The target is an RNA polymerase sigma factor from Bacillales, possibly a single domain of it.

Target sequence: MTRREHIEEWFVRYSDDIYKFLVYYTRNRDVEDLVQEVFMKAIRGYEKYEGRAQPKTWLFSIARNTAIDHERKKRYLSWLPDTWLKQIKSPDGTPEEIVGKQEENQLLYASVQRLKPSYREVVILRGIKGLSPSETAEILQWSESKVNTTLHRALKTLQKSLGKETDVDGVINRVI

Starting minibinder: MKFKLTESDLKQLRKIESKEMAKIFLRLLFELRKVEDEDFDGEFSEEDYEEAFEEIYEEKRRRRRR

Predicted complex (target, then binder):
């Protein structure tokens, strides 16, 4: 299978999950531009991938690094005047179609955004269907033990934010 | 040289439900052509493909009404 065939297949198969990761990870309204950047990086770095067994974890590693770099640039720009910041970001920042219109989904999104980056990363990656503890560990460059421990702590933090009546595991599995 | 989609490209494009994601896919196909063909000197324009997008996404709307 050629580079073109791989990139096409990967976009069709994984772009929606990468989009969801970027929506939940960043506060940026222009997530589509980030998706484009992820796949441009995949095109440019394809030779380094060749012969690897897991394109999914490689693409998510690219997506993670892209999100981290974007968040650093956004933080750097926060030194600018408020009017300039309003031009860069929307107050709401996320399409309702991705997180859904139900109140629990919007609250989950907001609570995930308030997590520190390590908690946020592990919640999003483990919440995406088909990503195992070992795949998540590969993406984050953590041990599986650290993935499981950090996820447990992150879910407890989300539970506090969402209250006792919210089934955090159930909501994550439905939404992400 | 004008950038043209192959039949295989169009088949994959039709699998993408979001028009915005389809625009990203089209840009990626253009960049792949540039990487794979050193003689290619075409430029990308979304306007060149607006009619094709209208046809694809109009067809999707008609199928949903059935």
């Amino acid at each position: 299978m050629t580079r073109r065939e791989h990139i096409e297949e990967w976009f069709v198969r994984y772009s929606d999950d990468i989009y969801k990761f970027l929506v939940y990870y960043t506060r940026n309204r222009d997530v589509e531009d980030l998706v484009q950047e992820v796949f441009m990086k995949a095109i440019r770095g394809y030779e380094k991938y060749e012969g690897r067994a897991q394109p999914k974890t490689w693409l998510f590693s690219i997506a993670r690094n892209t999100a981290i770099d974007h968040e650093r640039k956004k933080r750097y720009l926060s030194w600018l005047p408020d009017t300039w910041l309003k031009q860069i970001k929307s107050p709401d920042g996320t399409p309702e179609e991705i997180v859904g219109k139900q109140e629990e989904n919007q609250l989950l999104y907001a609570s995930v955004q308030r997590l520190k980056p390590s908690y946020r990363e592990v919640v999003i990656l483990r919440g995406i269907k088909g990503l195992s503890p070992s795949e998540t560990a590969e993406i984050l460059q953590w041990s599986e033990s650290k993935v499981n421990t950090t996820l447990h702590r992150a879910l407890k933090t989300l539970q506090k934010s969402l209250g006792k009546e919210t089934d955090v595991d159930g909501v994550i599995n439905r939404v992400i | 040289m004008k950038f043209k989609l192959t039949e295989s490209d169009l088949k994959q494009l039709r699998k993408i439900e979001s028009k915005e994601m389809a625009k990203i896919f089209l840009r990626l196909l253009f960049e792949l052509r540039k990487v794979e063909d050193e003689d290619f000197d075409g430029e990308f324009s979304e306007e060149d493909y607006e009619e094709a997008f209208e046809e694809i996404y109009e067809e999707k709307r008609r199928r949903r009404r059935r």

All structures and binding effects described here are inferred by computation, not observed in experiments.

## Candidate 1: Glu20 to Tyr, Leu32 to Gln

In the binder's second helix, Glu20 grazes target Glu32, while Leu32 packs against target Arg3, Arg4, Ile7 and Ile43. Is this variant a stronger binder than the starting design?

Prediction: No, it's weaker. Tyr20 reaches target Tyr19 and Glu32, while Gln32 loses Arg3. A polar amide probably suits the two isoleucines poorly, though either swap could be responsible. The starting design remains the incumbent.

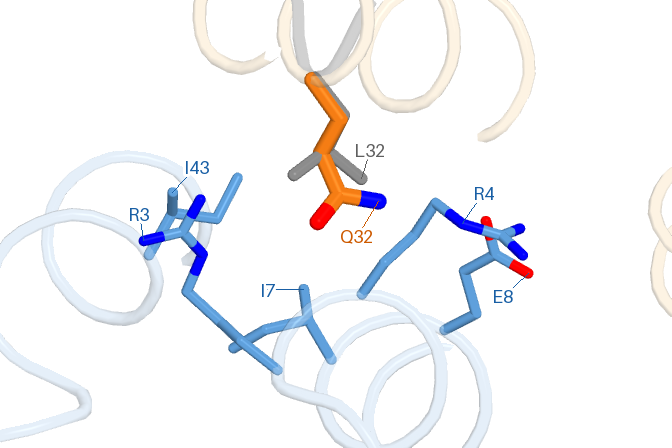
Leu32 to Gln near target Arg3, Arg4, Ile7 and Ile43, the old binder overlaid on the new pose, with the old side chain gray, the new one orange and target residues blue. Only one of the repeated predictions is pictured each time, with dashes for its possible hydrogen bonds; some don't hold up in repeat predictions, and the text doesn't count them.

## Candidate 2: Leu29 to Tyr

Binder Leu29, in the second helix, rests against target Glu8. True or false: tyrosine here would cost some binding.

Prediction: True, binding is lost. Tyr29 only brushes target Arg4 and Glu8, suggesting that the bulky ring fits less snugly than leucine.

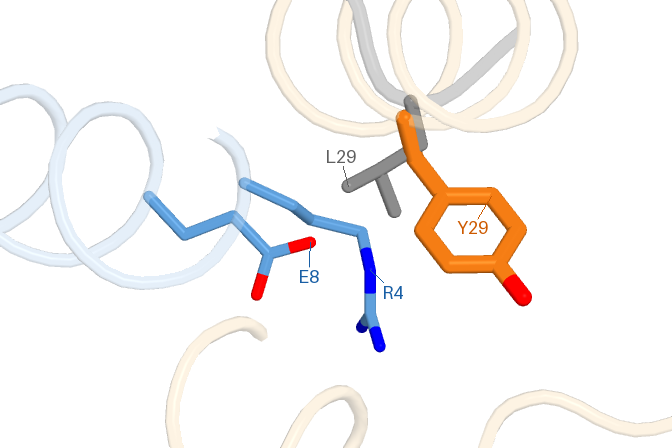
Leu29 to Tyr, with target Arg4 and Glu8.

## Candidate 3: Asp9 to Asn, Gln12 to Met

In the binder's first helix, Asp9 forms a salt bridge with target Arg4 but lies near the like-charged Glu8. Binder Gln12 touches target Val12. Might these swaps weaken binding?

Prediction: Not weaker, just about equivalent. Asn9 trades the salt bridge for a hydrogen bond to target Glu8, and Met12 touches both Glu8 and Val12. New contacts and relief of repulsion may offset the lost bridge. Neither swap is kept.

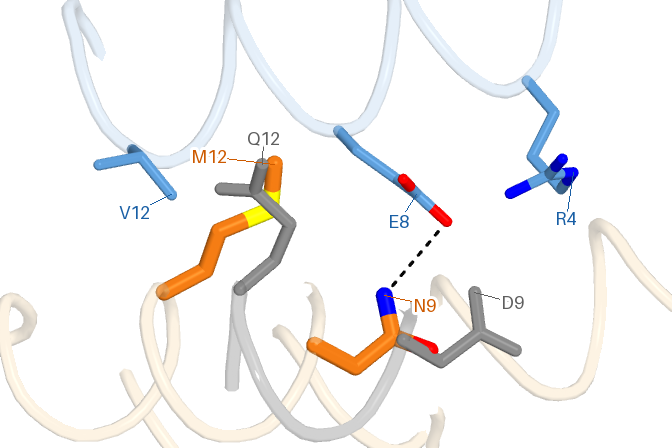
Gln12 to Met and Asp9 to Asn, with target Arg4, Glu8 and Val12.

## Candidate 4: Phe25 to Leu, Glu36 to Asp

In the binder's second helix, Phe25 lies against target Glu8 and Phe11. Binder Glu36 holds target Arg4 by a salt bridge and a hydrogen bond to its backbone. Gain, loss or no change?

Prediction: Loss. Leu25 keeps both partners, but Asp36 gives up Arg4 and pairs with target Arg3. The shorter acid's reach may be the problem, though the swaps are not separated here.

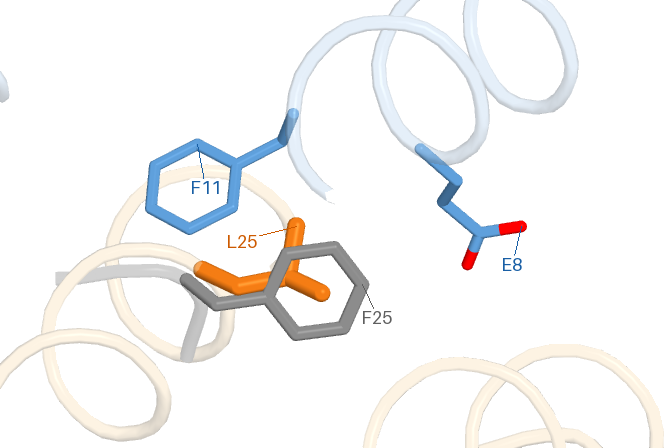
Phe25 to Leu, with target Glu8 and Phe11.

## Candidate 5: Leu32 to Glu

Binder Leu32 sits among target Arg3, Arg4, Ile7 and Ile43. Does glutamate make a stronger binder?

Prediction: No, a far weaker one, and the complex cannot be modelled reliably. Despite the nearby arginines, burying a charge against two isoleucines is probably costly. This agrees with the setback in the Gln32 candidate.

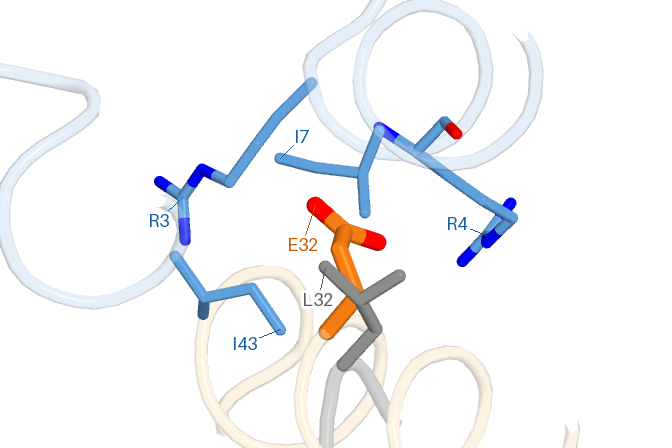
Leu32 to Glu, with target Arg3, Arg4, Ile7 and Ile43.

## Candidate 6: Phe25 to Lys, Leu32 to Glu

Binder Phe25 contacts target Glu8 and Phe11, and binder Leu32 meets the Arg3, Arg4, Ile7 and Ile43 cluster. True or false: charging both positions would cost binding.

Prediction: True, much binding is lost, and no dependable arrangement emerges. Glu32 alone already does this, so all we learn about Lys25 is that it offers no rescue.

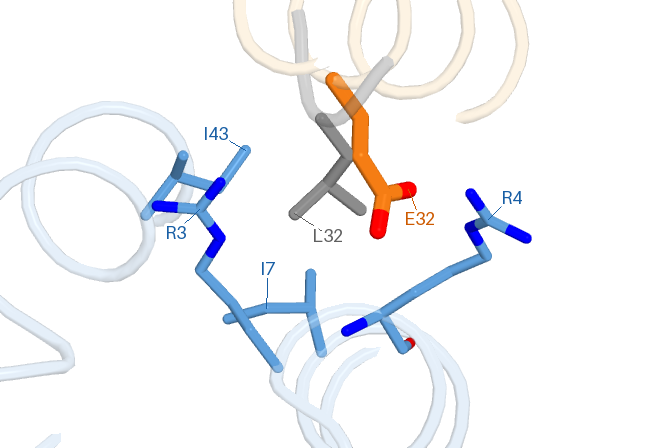
The Leu32 to Glu swap of this pair, with target Arg3, Arg4, Ile7 and Ile43.

## Candidate 7: Ser8 to Ala, Glu36 to Ile

Ser8, in the binder's first helix, skims target Glu8, while binder Glu36 bonds to target Arg4. Would this pair make a weaker binder?

Prediction: Yes, weaker. Ala8 has no lasting contact, and Ile36 leans on Arg4 without either polar bond. Binder Leu28 also gains target Ile7 but loses Met40. Removing the acid is the likelier cause, since serine contributed little contact.

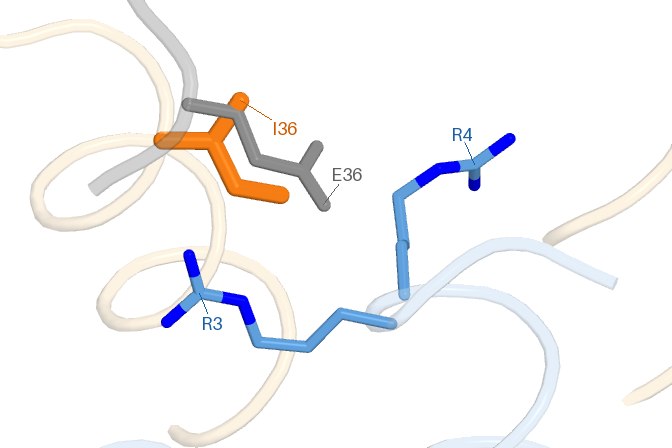
Glu36 to Ile, with target Arg3 and Arg4.

## Candidate 8: Ile16 to Tyr

Ile16, in the loop after the binder's first helix, packs against target Phe11. Gain, loss or no change from tyrosine?

Prediction: Loss. Tyr16 still meets Phe11 and binder Leu28 picks up target Ile7, but binder Lys15 leaves target Val12. The larger ring may nudge the neighbouring backbone out of place.

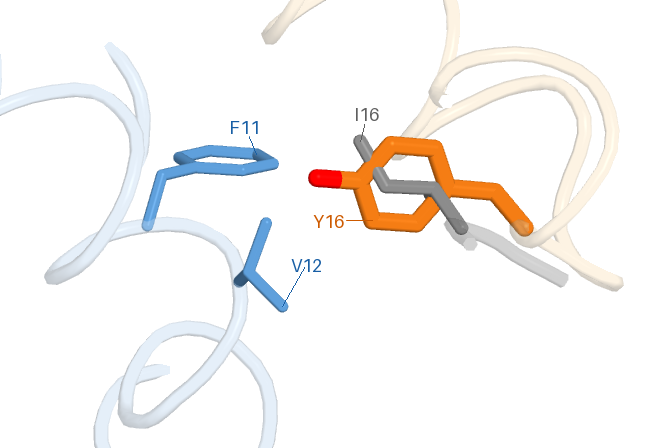
Ile16 to Tyr, with target Phe11 and Val12.

## Candidate 9: Arg27 to Leu, Glu36 to Gln

Arg27, in the binder's second helix, makes faint contact with target Gln36. Binder Glu36 pairs with target Arg4. Is this variant a stronger binder?

Prediction: No, it's far weaker, and its placement on the target is uncertain. Glutamine cannot form a salt bridge, and leucine's side chain cannot hydrogen-bond. Either could matter, but there are no trustworthy contacts to decide by.

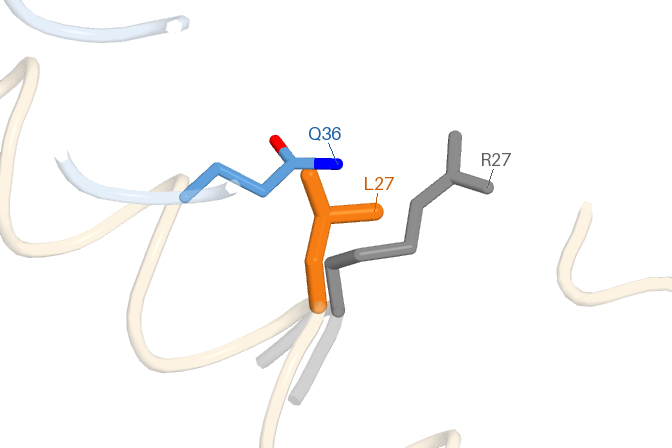
Arg27 to Leu beside target Gln36, with the variant overlaid on the earlier design's pose.

## Candidate 10: Asp9 to Ile

Binder Asp9 attracts target Arg4 while sitting close to the negative Glu8. True or false: isoleucine would cost binding.

Prediction: True, and the loss is large. Ile9 finds no steady partner, and binder Ile24 loses target Val35. Given the tolerated Asn9 candidate, this position seems to need a polar group that can engage Arg4 or Glu8.

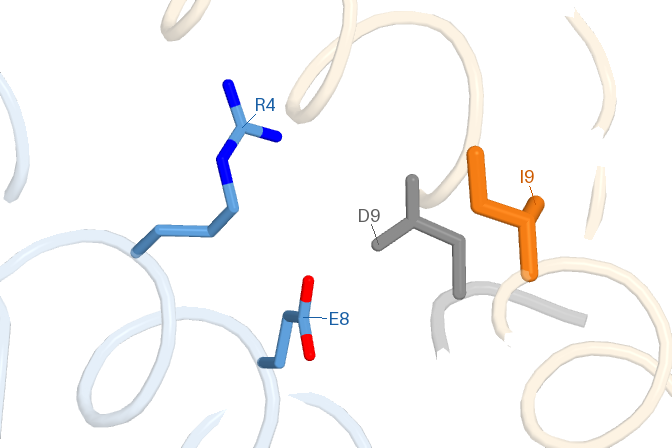
Asp9 to Ile, with target Arg4 and Glu8.

## Candidate 11: Glu20 to Gly

Binder Glu20, early in the second helix, only just reaches target Glu32. Might glycine make this a weaker binder?

Prediction: Not weaker; stronger, in fact. Gly20 is also only marginally in touch with Glu32, so contacts do not explain the gain. Removing one acid from beside another may ease repulsion. This candidate becomes the incumbent.

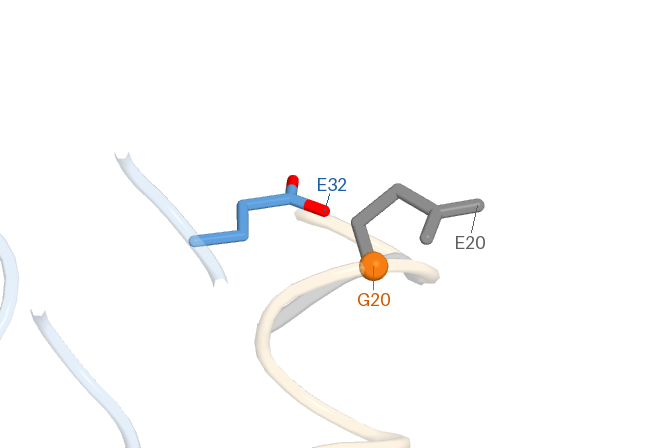
Glu20 to Gly, with target Glu32.

## Candidate 12: Phe25 to Leu, Glu31 to Val

In the incumbent's second helix, Phe25 meets target Glu8 and Phe11, and Glu31 lies against target Met40. Gain, loss or no change?

Prediction: Gain. Both new residues keep the old partners. Binder Gln12 now reaches target Glu8, binder Ile16 reaches Val12, and binder Glu36 gives up its Arg4 bridge and settles against Arg3. Valine plausibly suits the oily methionine, and leucine may let the helices sit closer, but this pair alone cannot divide the credit. Both swaps join Gly20 in the new incumbent.

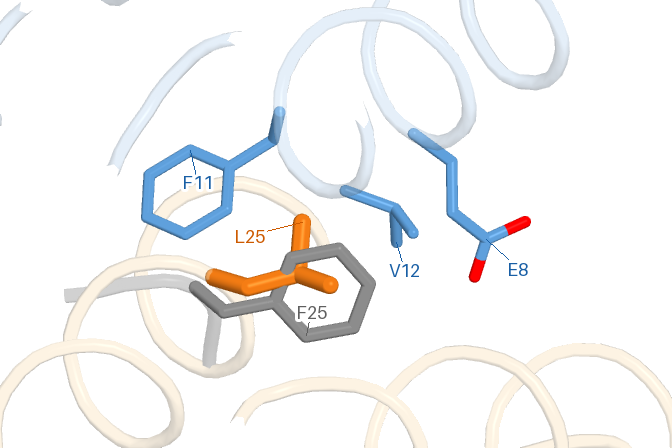
Phe25 to Leu, with target Glu8, Phe11 and Val12.

## Candidate 13: Leu25 to Phe

Binder Leu25 packs against target Glu8 and Phe11. With Gly20 and Val31 in place, does restoring phenylalanine give a stronger binder?

Prediction: No, a weaker one. Phe25 touches the same residues, but binder Gln12 loses target Glu8 and binder Leu32 loses Arg3. Leucine therefore helps in this background, perhaps because the ring props the surfaces apart. That also casts suspicion on Asp36 in candidate 4. Leu25 stays.

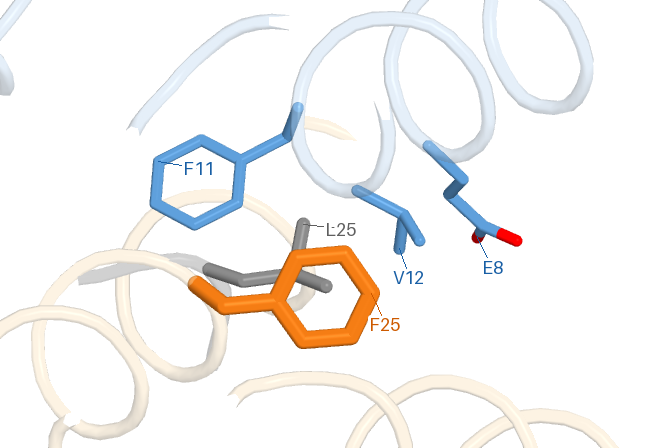
Leu25 to Phe, with target Glu8, Phe11 and Val12.

## Candidate 14: Gln12 to Arg, Leu25 to Met

Binder Gln12 touches target Glu8 and Val12, and binder Leu25 touches Glu8 and Phe11. True or false: these swaps would cost binding.

Prediction: True, a great deal. Arg12 forms a salt bridge with Glu8, but both it and binder Ile16 lose target Val12. Met25 keeps leucine's partners. The new bridge may not repay the lost packing, though the more flexible methionine could share the blame.

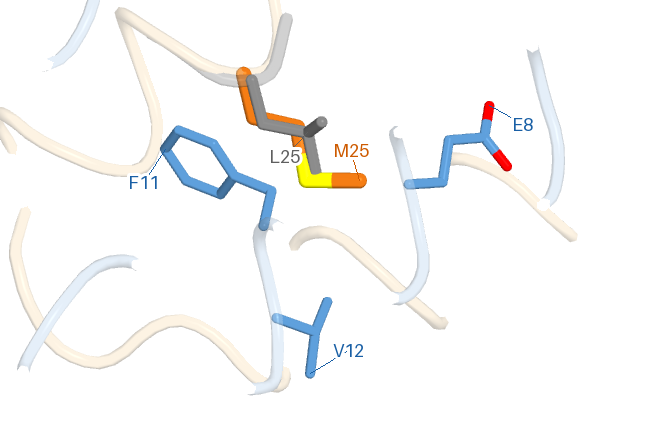
Leu25 to Met, with target Glu8, Phe11 and Val12.

## Candidate 15: Arg33 to Ser, Glu36 to Asp

Arg33, in the binder's second helix, grazes target Arg4. Binder Glu36 now packs against target Arg3 and forms a salt bridge with it. Would shortening both weaken binding?

Prediction: Yes, greatly, leaving no reliable model of the complex. Aspartate may lack the necessary reach, and serine may destabilize the helix, but neither is tested alone.

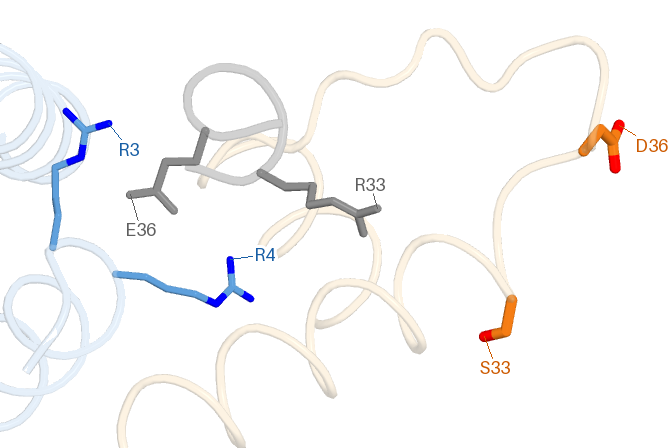
Glu36 to Asp and Arg33 to Ser near target Arg3 and Arg4, with the variant overlaid on the earlier design's pose.

## What this target wants

The best design is candidate 12, carrying Gly20, Leu25 and Val31. It is predicted to bind far better than the start, through a confidently modelled interface.

Final sequence: MKFKLTESDLKQLRKIESKGMAKILLRLLFVLRKVEDEDFDGEFSEEDYEEAFEEIYEEKRRRRRR

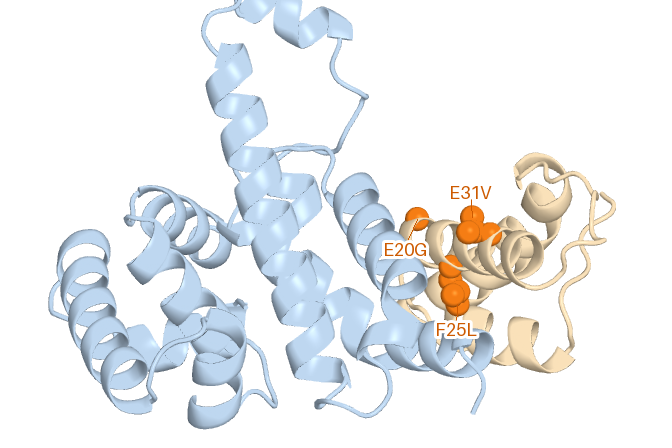
The final complex, with the target pale blue, the binder pale orange and side chains that differ from the start as orange spheres.

The predictions favor a nonpolar core against the target's helices. Binder Ile16, Met21, Ile24, Leu25 and Leu28 surround target Phe11. Binder Leu28 also covers Phe39, Met40 and Ile43, Val31 meets Met40, and Leu32 meets Ile7 and Ile43. Of these, Met21, Ile24 and Leu28 are never varied. Moderate aliphatic side chains fare better than aromatic rings at binder positions 16, 25 and 29, and position 32 appears to need a hydrophobic one.

Around that core, the predictions favor polar partners: binder Asp9 for target Arg4, Glu36 for Arg3, and Arg27 hydrogen-bonded to Gln36. Every candidate replacing Glu36 fares worse, although each carries a second swap. Near target Glu32, binder position 20 does better as glycine than as glutamate. The computed results argue against a charge at binder position 32, a hydrophobic replacement for Asp9 and, more tentatively, buying a salt bridge at the expense of packing on target Val12.